# Swapping residues in a minibinder against an Ignisphaera JAB domain-containing protein

The binder covered two kinds of surface on the target, a JAB domain-containing protein from Ignisphaera: exposed strand edges with hydrophobic side chains between them, and a face of helices and loops that mixed nonpolar and charged residues.

Target sequence: MFIGIGKVEEGVYSVEYVNECRNIALEPLSRFVADPQCILDTYRLAEERGKERTTLIHSHPAPPKPSSEDIKGMRLWRVPWIIVNSYSGEYKAWIIHNESLEEVYIEFIQ

Starting design, a 63-residue minibinder: MSFRVRVPPDARFDPDDVDDDELFRDFMDWVLSAPGSRLSRKVRGASPATQRAIFAAFKRLLR

In silico complex, binder last:
């Protein structure tokens, strides 16, 4: 999982850099568990540098849609989640809006 | 390279709009799902008062 850091202004989440938090699941071939300590440390460092939480980037060997486990994480970390199909590289961004999963779109900045 | 994501304005999350006990349960479920984490071990060995203090620090980061 990669933690996106940058700026949030008027509903626009601008990602400036990412930090990797590795899978620490006991069964890493069948489960993904990002290290909670890594996520909190990333956010504390970002705050010290005057930066904001923007996105979470997660890959799995499946279509680019949140799993049931991803949705549990999204209820806690209510930022845009970018889900990547690890086989194809296809990606989509998602939010929880009005208690429902909603697709949102990524814009690349030159 | 950088990128951005545009989110509907009414999708903004405020942790103060959620029941504190509900958010605490979600936090505990998340932390305890990662038994190999230093944070999980700290939370599991802590008193209820210390767990709430760790949760309060977490909640501040959601703003």
């Amino acid at each position: 999982m990669f933690i996106g850091i940058g700026k949030v202004e008027e509903g626009v989440y601008s990602v400036e850099y990412v930090n990797e938090c590795r899978n620490i699941a006991l069964e890493p071939l069948s489960r993904f568990v990002a290290d909670p300590q890594c996520i909190l440390d990333t956010y504390r460092l970002a705050e010290e540098r005057g930066k904001e939480r923007t996105t979470l980037i997660h890959s799995h060997p499946a279509p680019p849609k949140p799993s049931s486990e991803d949705i549990k994480g999204m209820r806690l970390w209510r930022v845009p989640w970018i889900i990547v199909n690890s086989y194809s590289g296809e990606y989509k961004a998602w939010i929880i809006h009005n208690e429902s999963l909603e697709e949102v779109y990524i814009e690349f900045i030159q | 390279m950088s990128f951005r994501v545009r989110v509907p304005p009414d999708a903004r999350f405020d942790p103060d709009d959620v029941d504190d006990d509900e958010l605490f349960r979600d936090f505990m479920d998340w932390v305890l799902s990662a038994p190999g984490s230093r944070l999980s071990r700290k939370v599991r060995g802590a008193s209820p008062a210390t767990q709430r203090a760790i949760f309060a620090a977490f909640k501040r980061l959601l703003r």

The binder's N-terminal strand paired with the target along Y13 to V15 and E107 to I109. Its three helices and their loops lay against the target around P36, L40, L76 and W77. Each mutant was compared with the reference, the best design up to that point, and every swap named below was in the binder. All structures and effects came from comparing computer predictions, and none was measured.

## 1. R4Q

Relative to the reference, R4Q seemed in the prediction to leave complex formation unaffected. The binder's R4, in the strand, had formed a salt bridge with target E107. Glutamine replaced it with a hydrogen bond, while keeping the backbone pairing with E107 and the contacts with target V12, S14 and I109. The charge therefore looked dispensable. The starting design remained the reference.

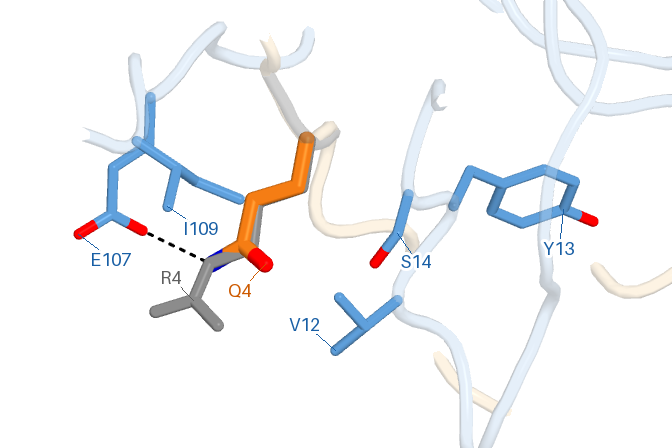
R4Q beside target V12, Y13, S14, E107 and I109, with the old side chain in gray, the new one in orange and target residues in blue. The close-ups each come from a single predicted structure, whose polar contacts are dashed; some don't hold up in repeat predictions, and the text doesn't count them.

## 2. D10W

The D10W variant was predicted to bind about as well as the reference. In the loop after the binder's strand, D10 had hydrogen-bonded to target H97. Tryptophan still rested against the histidine but lost that bond, and binder P8 lost touch with H97. An aromatic contact may have roughly offset these losses. The swap was not kept.

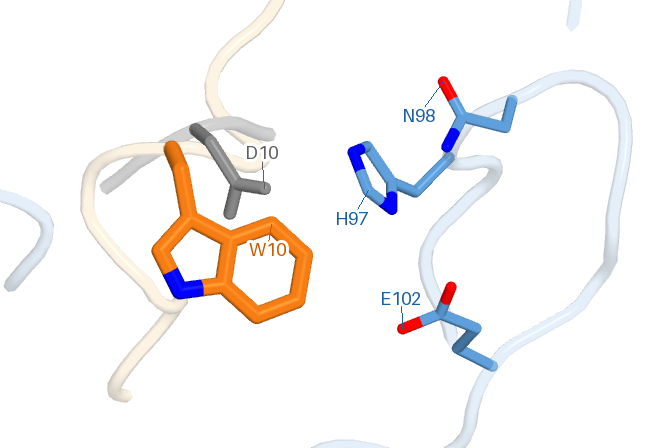
D10W with target H97, N98 and E102.

## 3. L23Y

In the modelled complex, L23Y bound more favorably than the reference. The binder's L23, in helix 1, had only grazed target L76. Tyrosine lay against that leucine and hydrogen-bonded to its backbone, so the longer side chain, with its nonpolar ring and polar tip, probably suited both parts of the residue. Nearby, binder F27 also reached target L76, and binder W30 traded target I39 and L40 for V33 and the backbone of A34. This mutant became the reference.

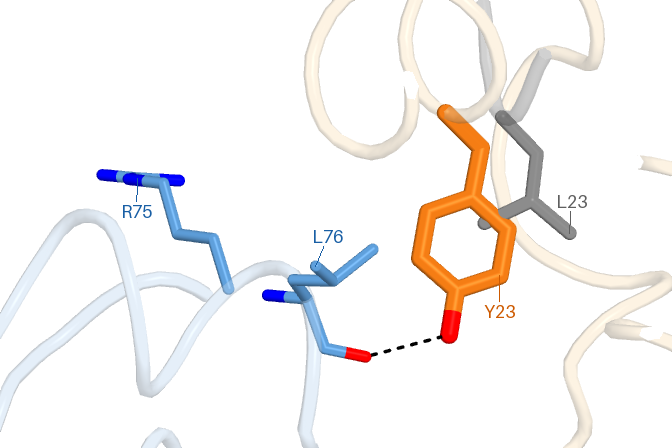
L23Y with target R75 and L76.

## 4. M1Q + D26L

For predicted binding, M1Q + D26L was beneficial. At the binder's N-terminus, methionine had brushed target V15 and E16, and glutamine made no lasting contact. In helix 1, aspartate had scarcely reached target R75 and L76, whereas leucine settled against R75, although binder F27 lost its contact with L76. Leucine can cover the hydrocarbon stretch of an arginine side chain, which offered a plausible explanation, but neither swap was tested alone. Both joined L23Y in the reference.

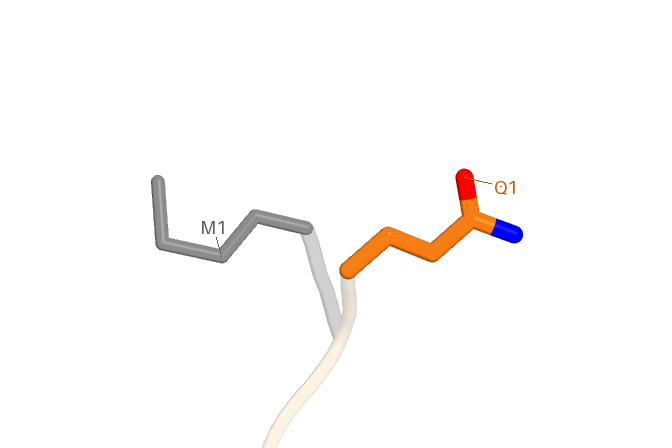
M1Q, with no target residue close enough to be drawn.

## 5. V5A + F13R

Weaker binding was computed for V5A + F13R. In the binder's strand, alanine preserved the backbone bond to target Y13 but lost valine's contacts with target P80 and V104. In the following loop, phenylalanine had leaned on target R78. Arginine instead touched target V79 and hydrogen-bonded to the backbone of target R53, bringing two positive charges close together. Lost hydrophobic contact, charge repulsion or both could have been responsible. Neither swap was kept.

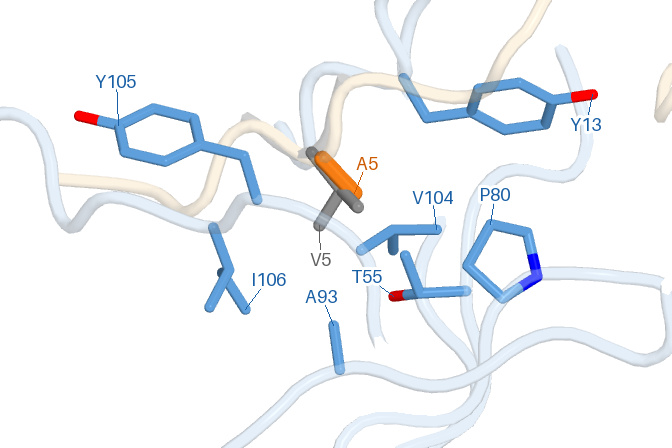
V5A with target Y13, T55, P80, A93, V104, Y105 and I106.

## 6. A57E

With the reference as the baseline, A57E left predicted affinity essentially unchanged. Alanine in the binder's helix 3 had no regular partner on the target. Glutamate formed a salt bridge with target R44, and binder R60 gained one with target E47. Such pairs may earn little at a protein surface, where water already satisfies the charges. The reference stayed as it was.

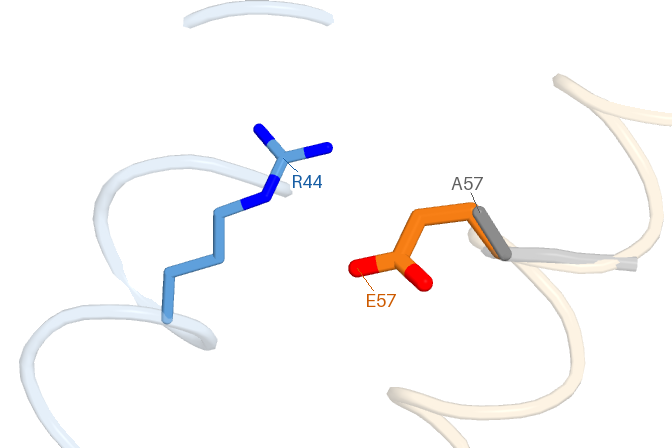
A57E with target R44.

## 7. V31W

Relative to the reference, V31W appeared to strongly disfavor complex formation in the model. The binder's V31, in helix 1, had sat against target P36. Tryptophan touched both P36 and L40, but binder S33 lost its contacts with target R31 and V33, and binder S37 lost its hydrogen bond to target D35. The large ring probably did not fit without displacing the end of the helix and the next loop. The swap was dropped.

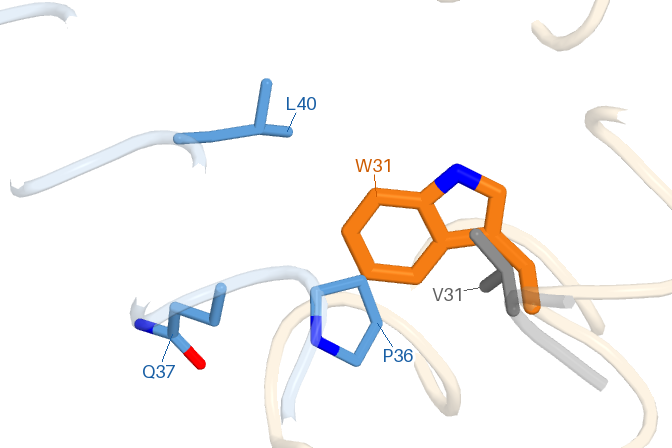
V31W with target P36, Q37 and L40.

## 8. S37R

The S37R variant was expected to bind worse. In the loop after the binder's helix 1, serine had hydrogen-bonded to target D35 and touched target P36. Arginine made a salt bridge with D35 and reached target I24, but gave up P36. Binder W30 and S33 also lost contacts around target V33. A short polar side chain seemed to hold this loop in place better than a long one of complementary charge, and serine stayed.

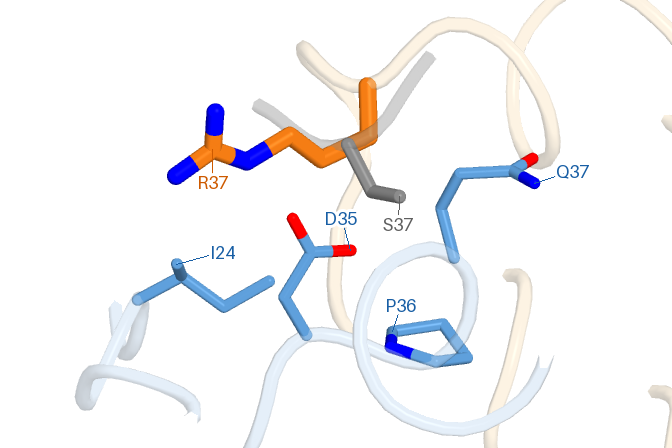
S37R with target I24, D35, P36 and Q37.

## 9. P35L

In the predicted complex, P35L bound about as favorably as the reference. Proline and leucine at this binder loop position both touched target L26, and no other contact changed. Either nonpolar side chain apparently served, with no evident need for proline's rigidity. The swap was not carried forward.

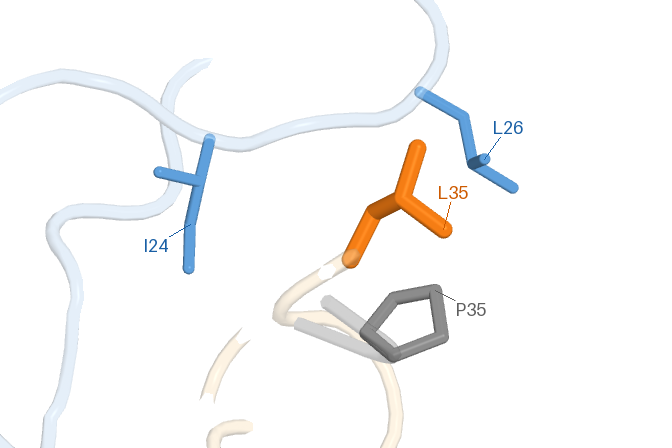
P35L with target I24 and L26.

## 10. A34G

For computed binding, A34G was inconsequential. The methyl group of the binder's A34, in the same loop, had nestled against target I24 and P36. Glycine retained only a faint contact with I24, suggesting that the methyl contributed little. The reference kept alanine.

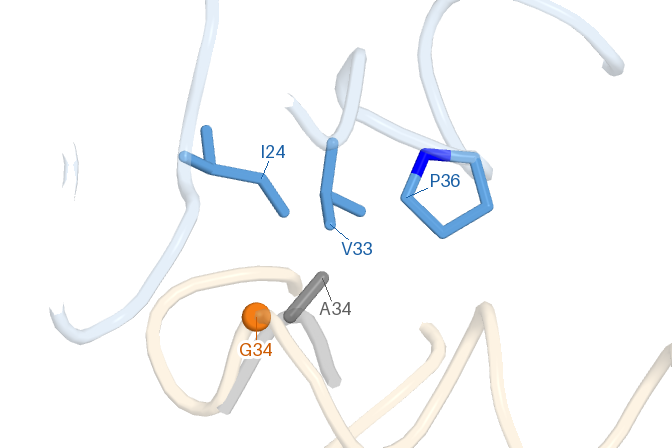
A34G with target I24, V33 and P36.

## 11. A34L + L61M

The calculation gave weaker binding for A34L + L61M. Leucine in the binder's loop kept target P36 but lost I24, and binder W30 came away from target V33 and A34. In helix 3, methionine reached target L40 and Y43 but lost the backbone hydrogen bond that L61 had made to target R53. This mutant alone could not show which change mattered, and neither was kept.

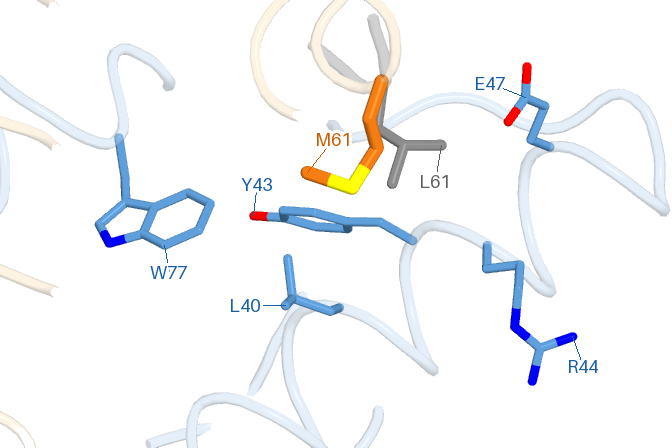
L61M with target L40, Y43, R44, E47 and W77.

## 12. A34L

Against the same baseline, A34L by itself lowered predicted affinity. Leucine again touched target P36 without I24, and binder W30 again lost target V33 and A34, including its hydrogen bond to the backbone. This swap was thus enough to produce a decline without L61M. Since glycine had been tolerated, the likeliest reading was that binder position 34 had little room for a larger side chain. The reference was unchanged.

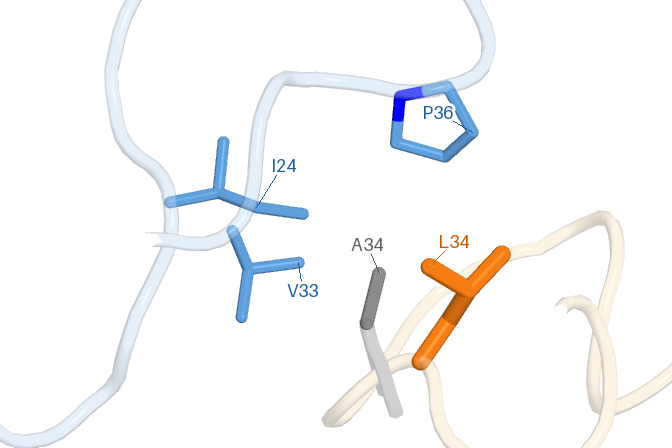
A34L with target I24, V33 and P36.

## 13. S33T + L61M

Compared with the reference, S33T + L61M seemed to leave modelled complex formation unaffected. At the end of the binder's helix 1, serine had hydrogen-bonded to target R31 and touched target V33. Threonine simply lay against R31, which gained a salt bridge with binder D29. Methionine at binder position 61 touched target L40 and this time kept the backbone bond to target R53. These conservative swaps may have exchanged contacts of similar worth, and neither was adopted.

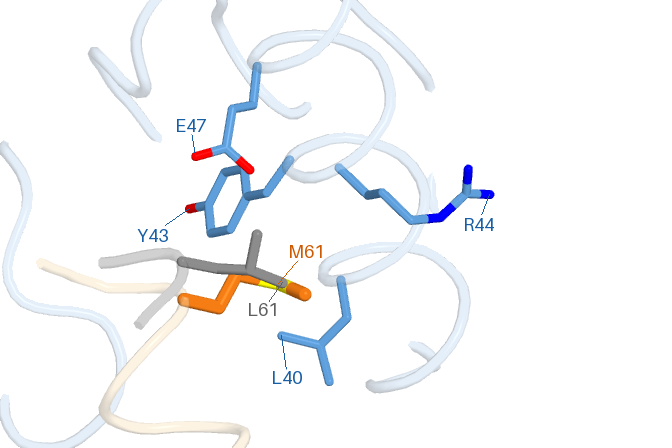
L61M with target L40, Y43, R44 and E47.

## 14. F58M

The F58M variant was computed to bind about equally well. Phenylalanine in the binder's helix 3 had contacted target L40, L76 and W77. Methionine retained L40 and W77, while binder L26 picked up target L76 and binder L62 reached target W77. A flexible hydrophobic side chain, helped by its neighbors, apparently covered this patch as adequately as the ring. Phenylalanine remained.

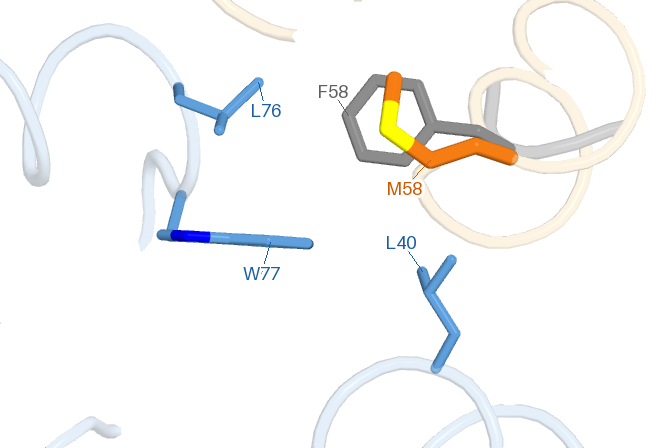
F58M with target L40, L76 and W77.

## 15. W30Q

In the model, W30Q bound more favorably than the reference. Tryptophan in the binder's helix 1 had spanned target V33, A34, P36, G73, L76 and W77, with a hydrogen bond to the backbone of A34. Glutamine touched just target K72 and L76. Binder L26 gained target L76 and binder V7 gained target G11 and V104, while binder S33 and A34 lost contacts.

The contacts did not readily explain the gain, though a slimmer polar side chain may have let the helix sit more comfortably. The result also suggested that the W30 and S33 contacts lost in earlier mutants had been signs of a poor fit more than its cause. W30Q entered the reference.

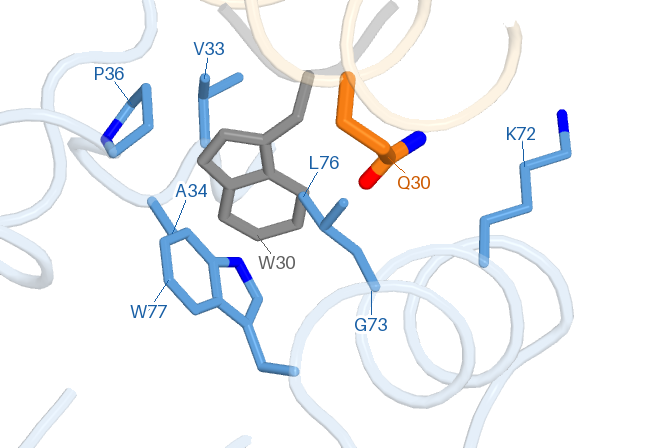
W30Q with target V33, A34, P36, K72, G73, L76 and W77.

## 16. A57E

With the updated reference as the baseline, A57E again kept predicted affinity about level. Where the binder's alanine had made no persistent contact, glutamate once more paired with target R44. The salt bridge brought no clear benefit in either background, and the swap was not kept.

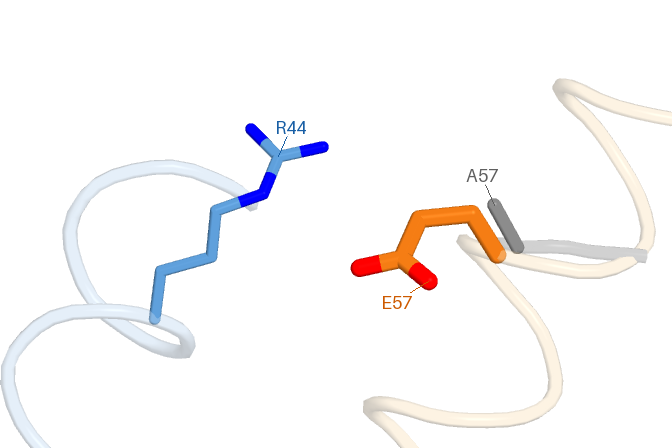
A57E with target R44.

## What the predictions favored at this target

The best design carried M1Q + L23Y + D26L + W30Q. It was predicted to bind far better than the starting design, with a confidently modelled interface.

Final sequence: QSFRVRVPPDARFDPDDVDDDEYFRLFMDQVLSAPGSRLSRKVRGASPATQRAIFAAFKRLLR

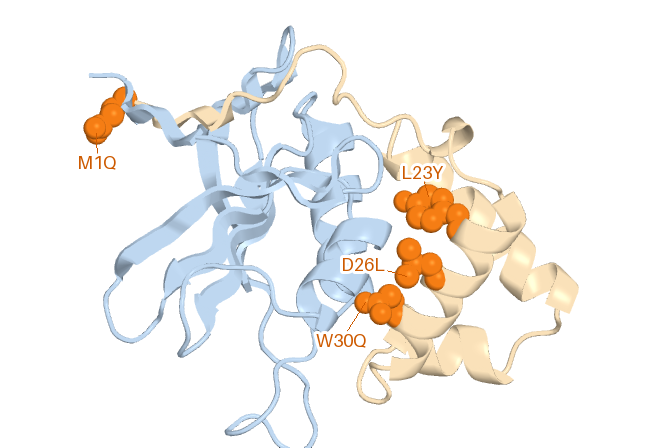
The whole final complex, with the target in pale blue, the binder in pale orange and the side chains that differ from the start as orange spheres.

The favored design retained a strand whose backbone paired with target Y13, V15, Y105, E107 and I109. Binder F3, V5 and V7 supplied hydrophobic contacts there, although none was tested alone. Binder position 4 did not need a charge.

The clearest opportunity lay around target K72, R75 and L76. The predictions favored tyrosine at binder position 23, able to bond to the target backbone, and glutamine over tryptophan at 30. Leucine at 26 was favored too, though only tested alongside M1Q. At binder position 58, either phenylalanine or methionine served to cover target W77.

Near target D35 and P36, the predictions favored small binder side chains: valine at 31, alanine or glycine at 34 and serine at 37. Bulk at these positions was the main thing to avoid, above all tryptophan at 31. Shrinking binder V5 while placing arginine near target R53 was also disfavored, and an added salt bridge to target R44 offered no clear predicted gain.